A site built from helix, strand and a long stretch of loop poses a mixed chemical problem: a binder must cover hydrophobic side chains while finding partners for nearby charges and backbone groups. Here the site belongs to a cupin type-2 domain-containing protein, and the binder is a nanobody. All structures and outcomes below are computed, and none comes from measurement.

Target sequence: MRDFPEFMKSSLNRISSKEQNTKDIEGYFYNGADGSQMAFWTCHSDRISKKHTHEFVEYMVCVSGQYTVIMNDKEYVLNPGDEILIPKGTEQWGKCIAGTRTIHAFGGKRIHGESES

Starting nanobody: QVQLVESGGGVVQPGRSLRLSCAASGFTLSYANSGWYRQAPGKQRELVARILGIGGDTNYADSVKGRFTISRDNSKNTMYLQMNSLKPEDTAVYYCAALAFPEGRPLKLYWGQGTQVTVSS

Predicted structure:
């Protein structure tokens, strides 16, 4: 399993929210000119995310390990190469095993700073 | 051609203020996550403040919270650092930096040349 490319590891790109920048999860993100975002995460340990909902569509691909998405009372297991679309407004949560890497495309602003202007 | 140019550094007494400017060319600053770093003599370069691309969310190092403000003027493609209540420990070379993706090229971290800020009595 490969590490993040060096250009991604800038503190300018690092996902810094308290829920998403812990010893258990490491992430980096990019902004699209249209307000979309792309994020890259590595789970360093087995992890369960909180339930959440987005006001935009999310696409996700599992790159390594295994990520399970829970939505609409169903579990969707993603092995490397599997992908999923999560519709706008869908309550979801997930779980992953240590070493899981995922790529996410958000149709809106998922990653925030500590203060908004 | 990506370029970042800092200005506004100088020598000031403790408690005074300075405003740094970073003029960007060759890319649109509001698409980029960008910020200010500083490097004091004998220390590693550290992130002081970050402003995210779309939306303009900010983050600050704990040592400058409440005293420094990062901002951006998209019409001038320029980023600023307002530094208030300056202390001797703020003495450093200040660099602006941006993660930019000009003309479909790979994402790359670009740096300015640096501007010296010296706070001394």
């Amino acid at each position: 399993m490969r590490d993040f490319p060096e250009f991604m590891k800038s503190s300018l790109n690092r996902i810094s929210s308290k829920e998403q920048n812990t010893k258990d999860i490491e992430g980096y993100f990019y902004n699209g000119a249209d307000g979309s975002q792309m994020a890259f995460w590595t789970c360093h340990s087995d992890r369960i995310s909180k339930k959440h909902t987005h006001e935009f569509v999310e696409y996700m691909v599992c790159v390594s390990g295994q990520y399970t998405v829970i939505m609409n009372d169903k579990e969707y297991v993603l092995n490397p190469g599997d992908e999923i679309l999560i519709p706008k407004g869908t309550e979801q949560w997930g779980k992953c095993i240590a070493g899981t890497r995922t790529i996410h495309a958000f149709g809106g602003k998922r990653i925030h700073g500590e203060s908004e202007s | 051609q990506v370029q970042l140019v800092e200005s506004g550094g100088g020598v000031v007494q403790p408690g005074r203020s300075l405003r740094l400017s970073c003029a960007a060319s060759g890319f649109t600053l509001s698409y980029a996550n960008s910020g200010w770093y500083r490097q004091a003599p004998g220390k590693q370069r550290e992130l002081v403040a970050r402003i995210l691309g779309i939306g303009g969310d900010t983050n600050y190092a704990d040592s400058v919270k409440g005293r420094f403000t990062i901002s951006r003027d998209n019409s001038k493609n320029t980023m600023y650092l307002q530094m208030n209540s300056l202390k001797p420990e703020d003495t450093a070379v200040y660099y602006c930096a941006a993660l930019a993706f000009p003309e479909g090229r790979p994402l790359k971290l670009y740096w300015g040349q640096g501007t010296q800020v010296t706070v001394s009595s």

Numbering runs sequentially along each chain, not by an antibody scheme. Each candidate is made from, and compared with, the reference: the best design so far, initially the starting nanobody.

The first candidate is D57P/L109N. Binder Asp57, in CDR2, forms a salt bridge with target Lys109 and a hydrogen bond to the Gly113 backbone, while binder Leu109 grazes target Ser10 and Leu12. The candidate comes out far behind in the prediction. No reliable complex emerges. Proline cannot supply the salt bridge, a plausible cause, though the two changes are not separated.

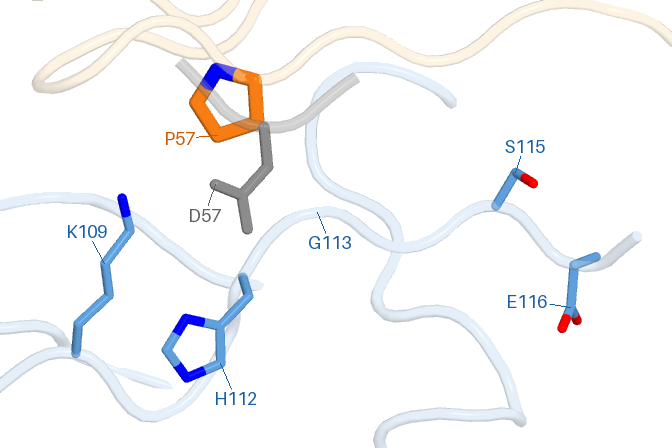
D57P near target Lys109 and Gly113, with the old side chain gray, the new one orange and target residues blue. In every panel, a dashed line is a polar contact in that particular model; the text counts only contacts that most of the models share.

S34L/R50L/L99I alters all three CDRs. Ser34 skims target Leu12, Arg50 hydrogen-bonds to the target backbone at Ser11, Leu12 and Arg14, and Leu99 rests on target Asn13. The combination is predicted to weaken binding greatly. The binder's placement becomes uncertain, perhaps because leucine cannot replace arginine's hydrogen bonds.

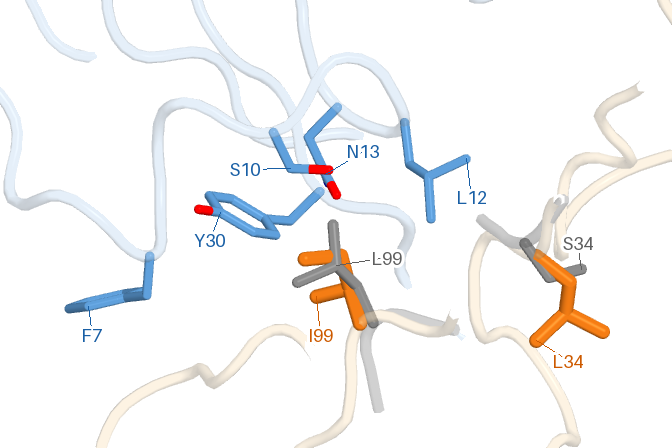
L99I and S34L, with target Leu12 and Asn13.

R50G changes only the arginine, which both bonds to that backbone and lies against target Leu12. This is expected to be a much weaker binder. It has no dependable docked structure, suggesting that the arginine side chain anchors the complex.

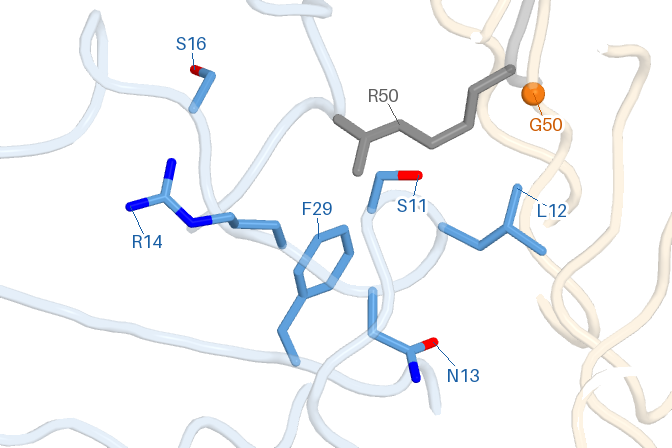
R50G beside target Ser11, Leu12 and Arg14.

G35Y replaces a CDR1 glycine that lightly touches target Leu12. The modelled interface deteriorates sharply. New contacts cannot be assigned, but there is probably too little room for an aromatic ring.

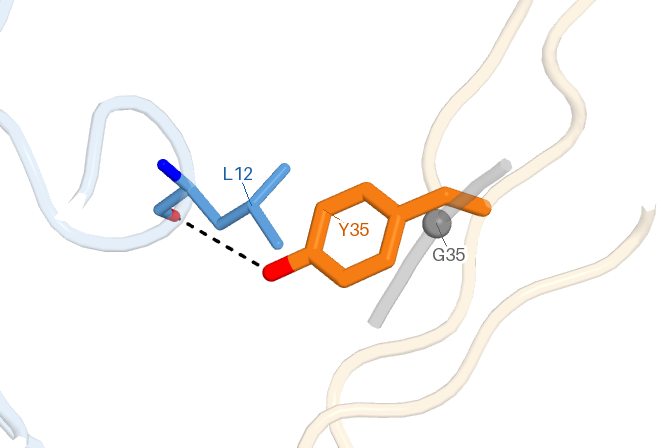
G35Y next to target Leu12.

R50T puts a short polar residue in place of the backbone-binding arginine. The candidate is predicted to bind far worse. It finds no settled position. Threonine can donate a hydrogen bond, but, like glycine, it presumably cannot match arginine's reach and multiple donors.

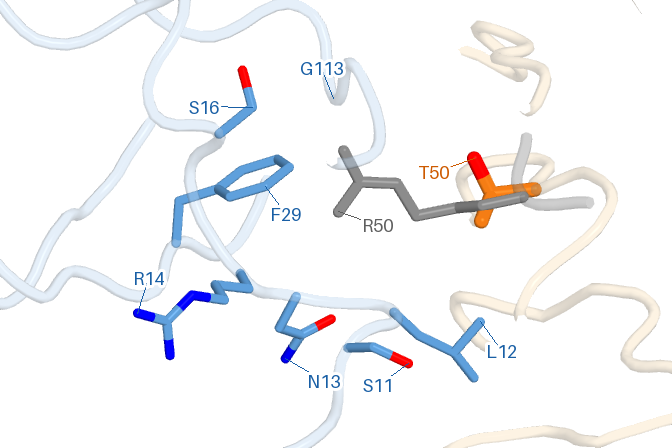
R50T with target Ser11, Leu12, Arg14 and Ser16.

N33S/G56A/T58S spans CDR1 and CDR2. Asn33 hydrogen-bonds to target Asn31 and the Leu12 backbone, Gly56 brushes target Ser115 and Ser117, and Thr58 pairs its backbone with those of target Glu114 and Ser115. The prediction puts this candidate far behind. No trustworthy contacts remain to inspect. Serine may be too short to bridge Asn33's partners, although the other changes could contribute.

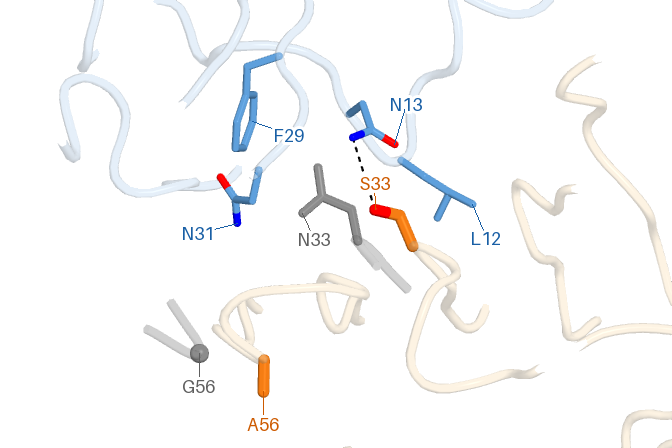
N33S and G56A, with target Leu12, Phe29 and Asn31.

N33I/S34F/G35M makes three consecutive residues hydrophobic: the hydrogen-bonding Asn33 and two neighbours that graze target Leu12. Binding is predicted to weaken greatly. The binding mode is unresolved, and lost hydrogen bonds and crowding are both reasonable explanations.

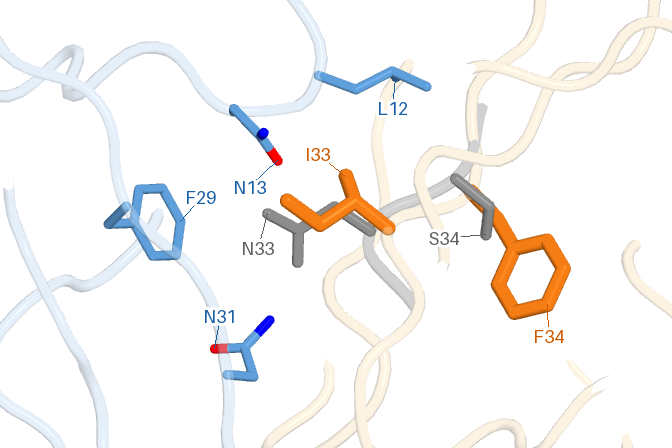
N33I and S34F, overlaid on the reference pose near target Leu12 and Asn31.

In S34F/G53D/L99V, the outgoing Ser34 and Gly53 lightly touch target Leu12 and Asn31 respectively, and Leu99 lies against target Asn13. A much weaker binder is expected. With no credible complex, added bulk, added charge and a shortened side chain cannot be told apart as causes.

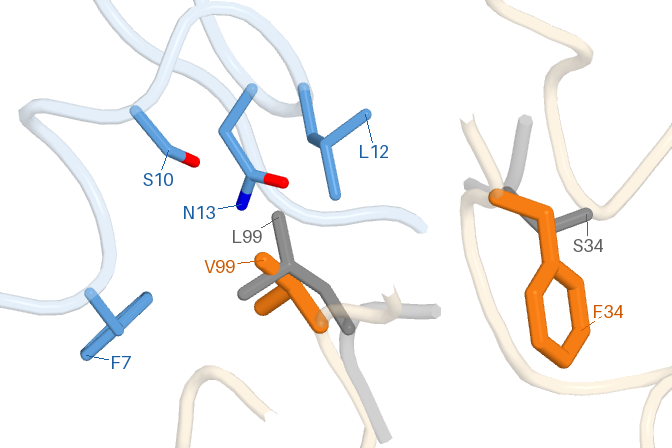
L99V and S34F, with target Phe7, Leu12 and Asn13.

L99V alone shortens the CDR3 residue that rests on target Asn13. The modelled interface improves, and this becomes the reference. Val99 contacts both Leu12 and Asn13, and binder Asn33 gains a hydrogen bond to Asn13. The smaller side chain may let the target helix settle closer. Notice that the previous combination concealed a favorable change.

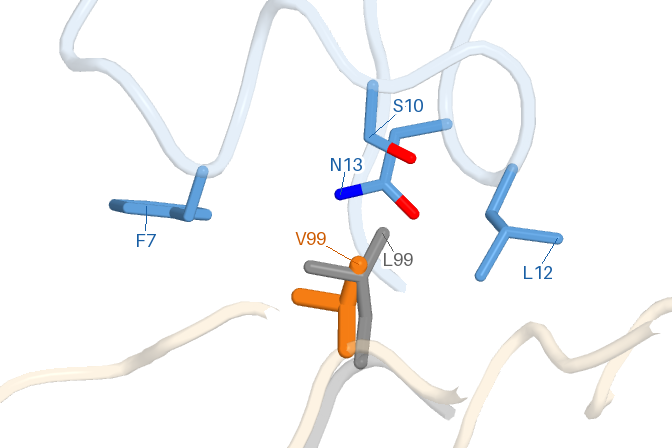
L99V beside target Leu12 and Asn13.

G55S/F101S replaces Gly55, which just reaches target Lys109, and Phe101, which leans on target Tyr30. The pair is predicted to strengthen binding, and both changes are carried forward. Ser55 lies against Lys109, and its backbone hydrogen-bonds to target Ser117. Ser101 has no persistent contact, and binder Leu52 loses touch with target His112. The gain plausibly comes from position 55, but this candidate does not isolate it.

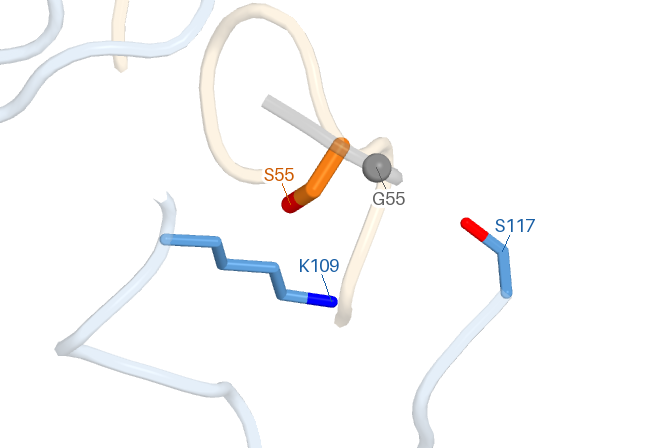
G55S with target Lys109 and Ser117.

D57T/V99L exchanges the aspartate that pairs with target Lys109 and the valine that contacts target Leu12 and Asn13. The candidate comes out far behind in the prediction. It cannot be placed reliably. Since the starting design docks with Leu99, the loss of Asp57's charge and its hydrogen bonds to the target backbone is the likelier main cause.

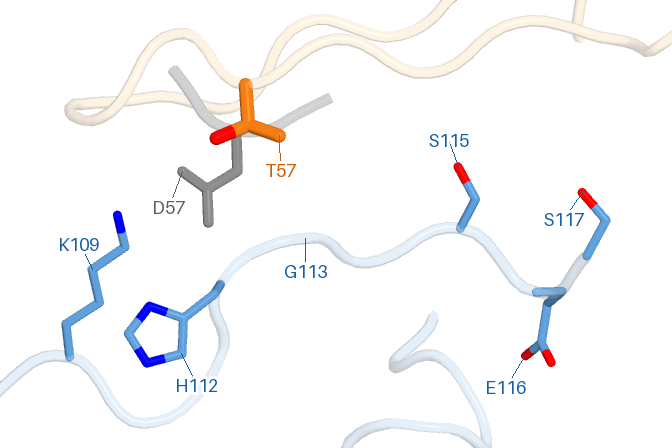
D57T near target Lys109, Gly113 and Ser117.

In T58S/E103P/L109D, Thr58 pairs with the backbone of target Glu114 and Ser115, Glu103 has no lasting target contact, and Leu109 skims target Ser10 and Leu12. This is expected to be a stronger binder, and it becomes the reference. Ser58 keeps the backbone pairing, Pro103 still has no regular partner, and Asp109 hydrogen-bonds to Ser10. Binder Asn33 gains packing against target Asn13, while binder Tyr37, Arg50 and Ser55 each lose a hydrogen bond. The new polar contact or a proline-stiffened CDR3 might help, but these mixed shifts leave the cause open.

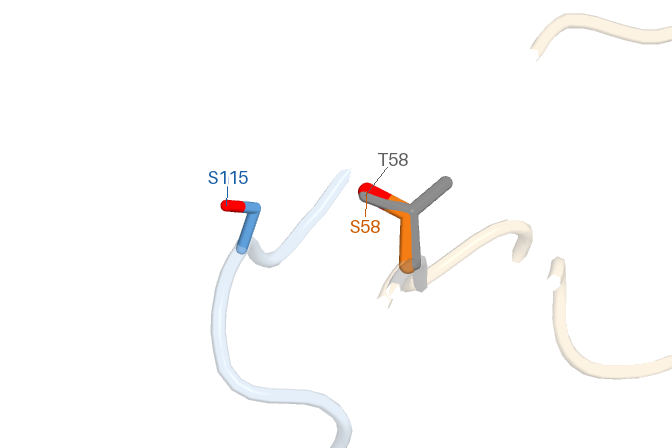
T58S beside target Ser115.

G35E/D57E/L107P changes the glycine near target Leu12, the aspartate paired with target Lys109, and a CDR3 leucine resting on target Tyr30. The modelled interface deteriorates severely. No clear arrangement survives. Glu57 keeps the charge but alters the reach, Glu35 may crowd the helix, and Pro107 may distort its loop.

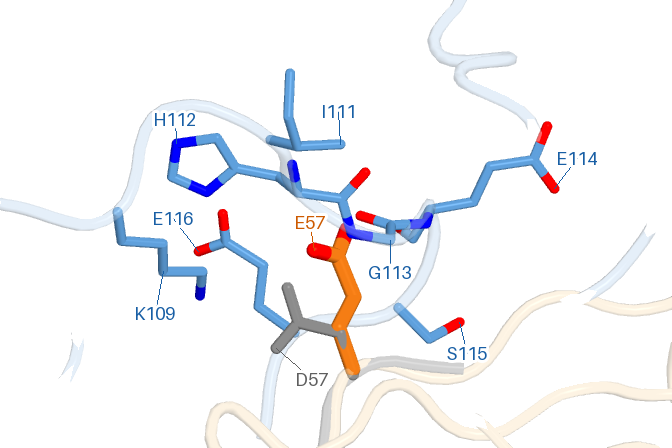
D57E, overlaid on the reference pose near target Lys109 and Gly113.

D109T replaces the binder aspartate that hydrogen-bonds to target Ser10. Predicted binding is essentially unchanged, and the reference keeps Asp109. Thr109 only brushes Ser10, but binder Tyr37 and Arg50 gain hydrogen bonds to target Ser11 and Ser16 respectively. The Ser10 bond therefore seems dispensable or readily offset.

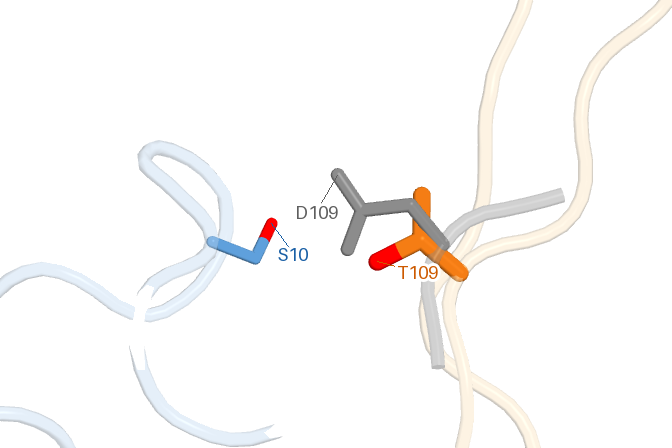
D109T next to target Ser10.

N33F puts a ring where Asn33 hydrogen-bonds to target Leu12, Asn13 and Asn31 and touches Phe29. The candidate is predicted to bind much worse. It yields no convincing complex. Despite the hydrophobic neighbours, this spot appears to need a compact polar group.

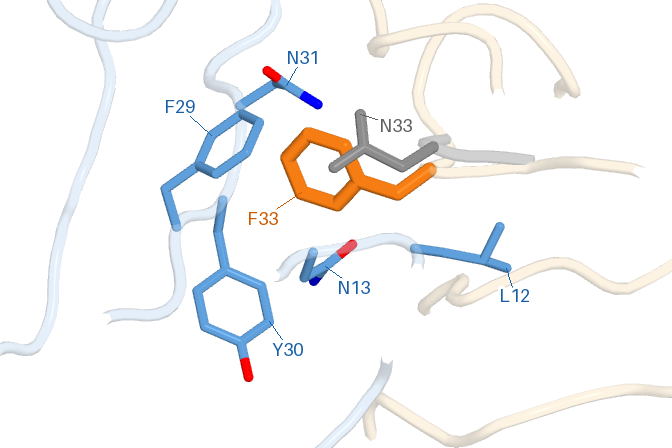
N33F, overlaid on the reference pose near target Leu12, Asn13, Phe29 and Asn31.

S101F restores the starting phenylalanine in place of a serine with no stable target contact. It comes out ahead in the prediction and becomes the reference. Phe101 makes no consistent contact either, but binder Leu107 now lies against target Phe7. The effect may be indirect, through the shape of CDR3, and it suggests that G55S drove the earlier paired gain.

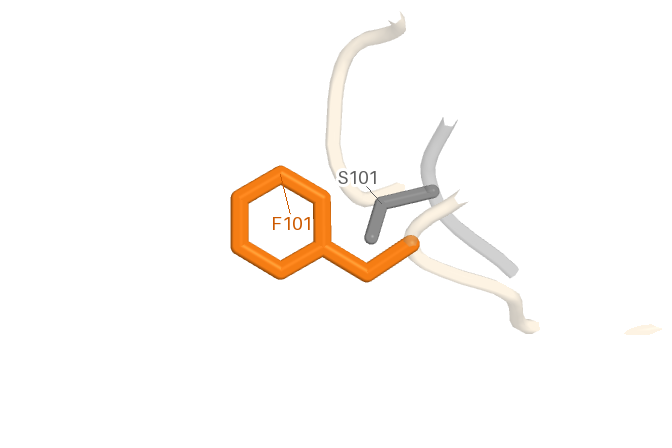
S101F, with no target residue close enough to be drawn.

N33Q/S34T/S58G alters Asn33, with its bonds to target Leu12, Asn13 and Asn31; Ser34, which grazes Leu12; and Ser58, paired with the target's Glu114 and Ser115 backbone. The set is predicted to weaken binding greatly. The docking is indeterminate. Glutamine's extra carbon could misplace the amide, or glycine could loosen the backbone pairing.

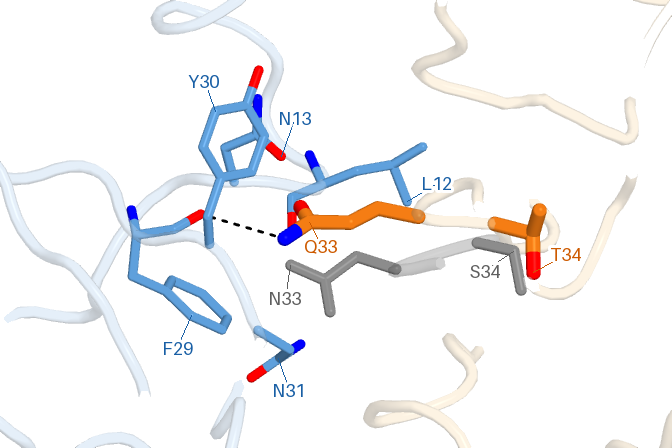
N33Q and S34T, with target Leu12, Asn13 and Asn31.

D57T/S58T/D109E changes the residues that engage target Lys109, the Glu114 and Ser115 backbone, and Ser10 respectively. This is expected to be a far weaker binder. Glu109 keeps the Ser10 bond, but Thr57 merely rests on target Gly113, and Thr58 disengages. Binder Lys65 loses its salt bridge to Glu114, and binder Ser55 and Asn33 lose packing on target Lys109 and Phe29 respectively. Binder Asn59 gains a bond to the Gly113 backbone. Because earlier references accommodate Thr58, the loss of Asp57 probably loosens the grip on this target loop.

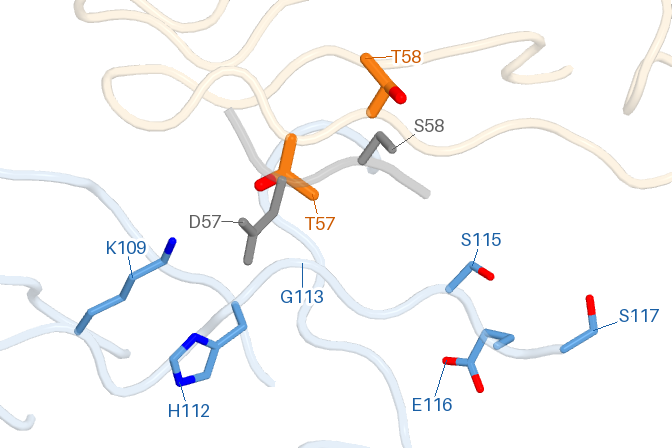
D57T and S58T near target Lys109, Gly113 and Ser115.

The best design overall is the reference established by S101F. It differs from the start by G55S/T58S/L99V/E103P/L109D and is predicted to bind far better, with a confidently modelled interface.

Final nanobody: QVQLVESGGGVVQPGRSLRLSCAASGFTLSYANSGWYRQAPGKQRELVARILGISGDSNYADSVKGRFTISRDNSKNTMYLQMNSLKPEDTAVYYCAAVAFPPGRPLKDYWGQGTQVTVSS

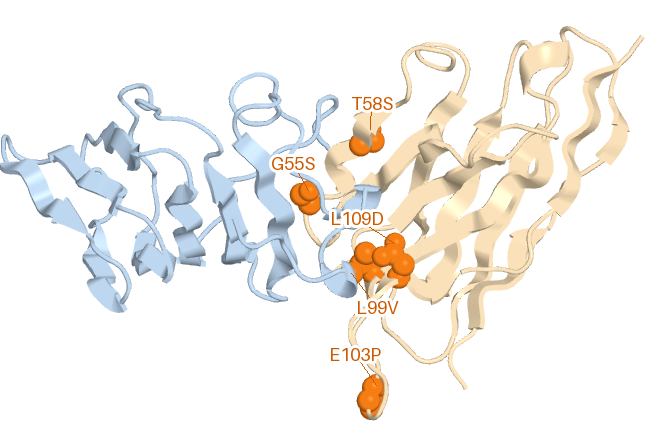
The whole final complex, with the target pale blue, the binder pale orange and side chains that differ from the start as orange spheres.

The predictions favor a binder that holds two regions of the target through closely fitted polar groups. Around the target helix containing Leu12, they favor the long hydrogen-bond donor Arg50, the compact amide Asn33, and valine over leucine at binder position 99. Binder Tyr37, Leu47, Leu52 and Leu107 supply the surrounding packing. Along the target loop from Lys109 to Ser117, they favor the short carboxylate of Asp57, supported by Ser55, backbone pairing at position 58 and a salt bridge from Lys65. In CDR3, phenylalanine is preferred to serine at 101, while 109 accepts aspartate or threonine.

The clearest changes to avoid are shortening Arg50 and placing an aromatic ring at binder position 33 or 35. Every candidate that replaces Asp57 or enlarges Ser34 is also predicted to bind far worse, although those changes appear only in combination with others.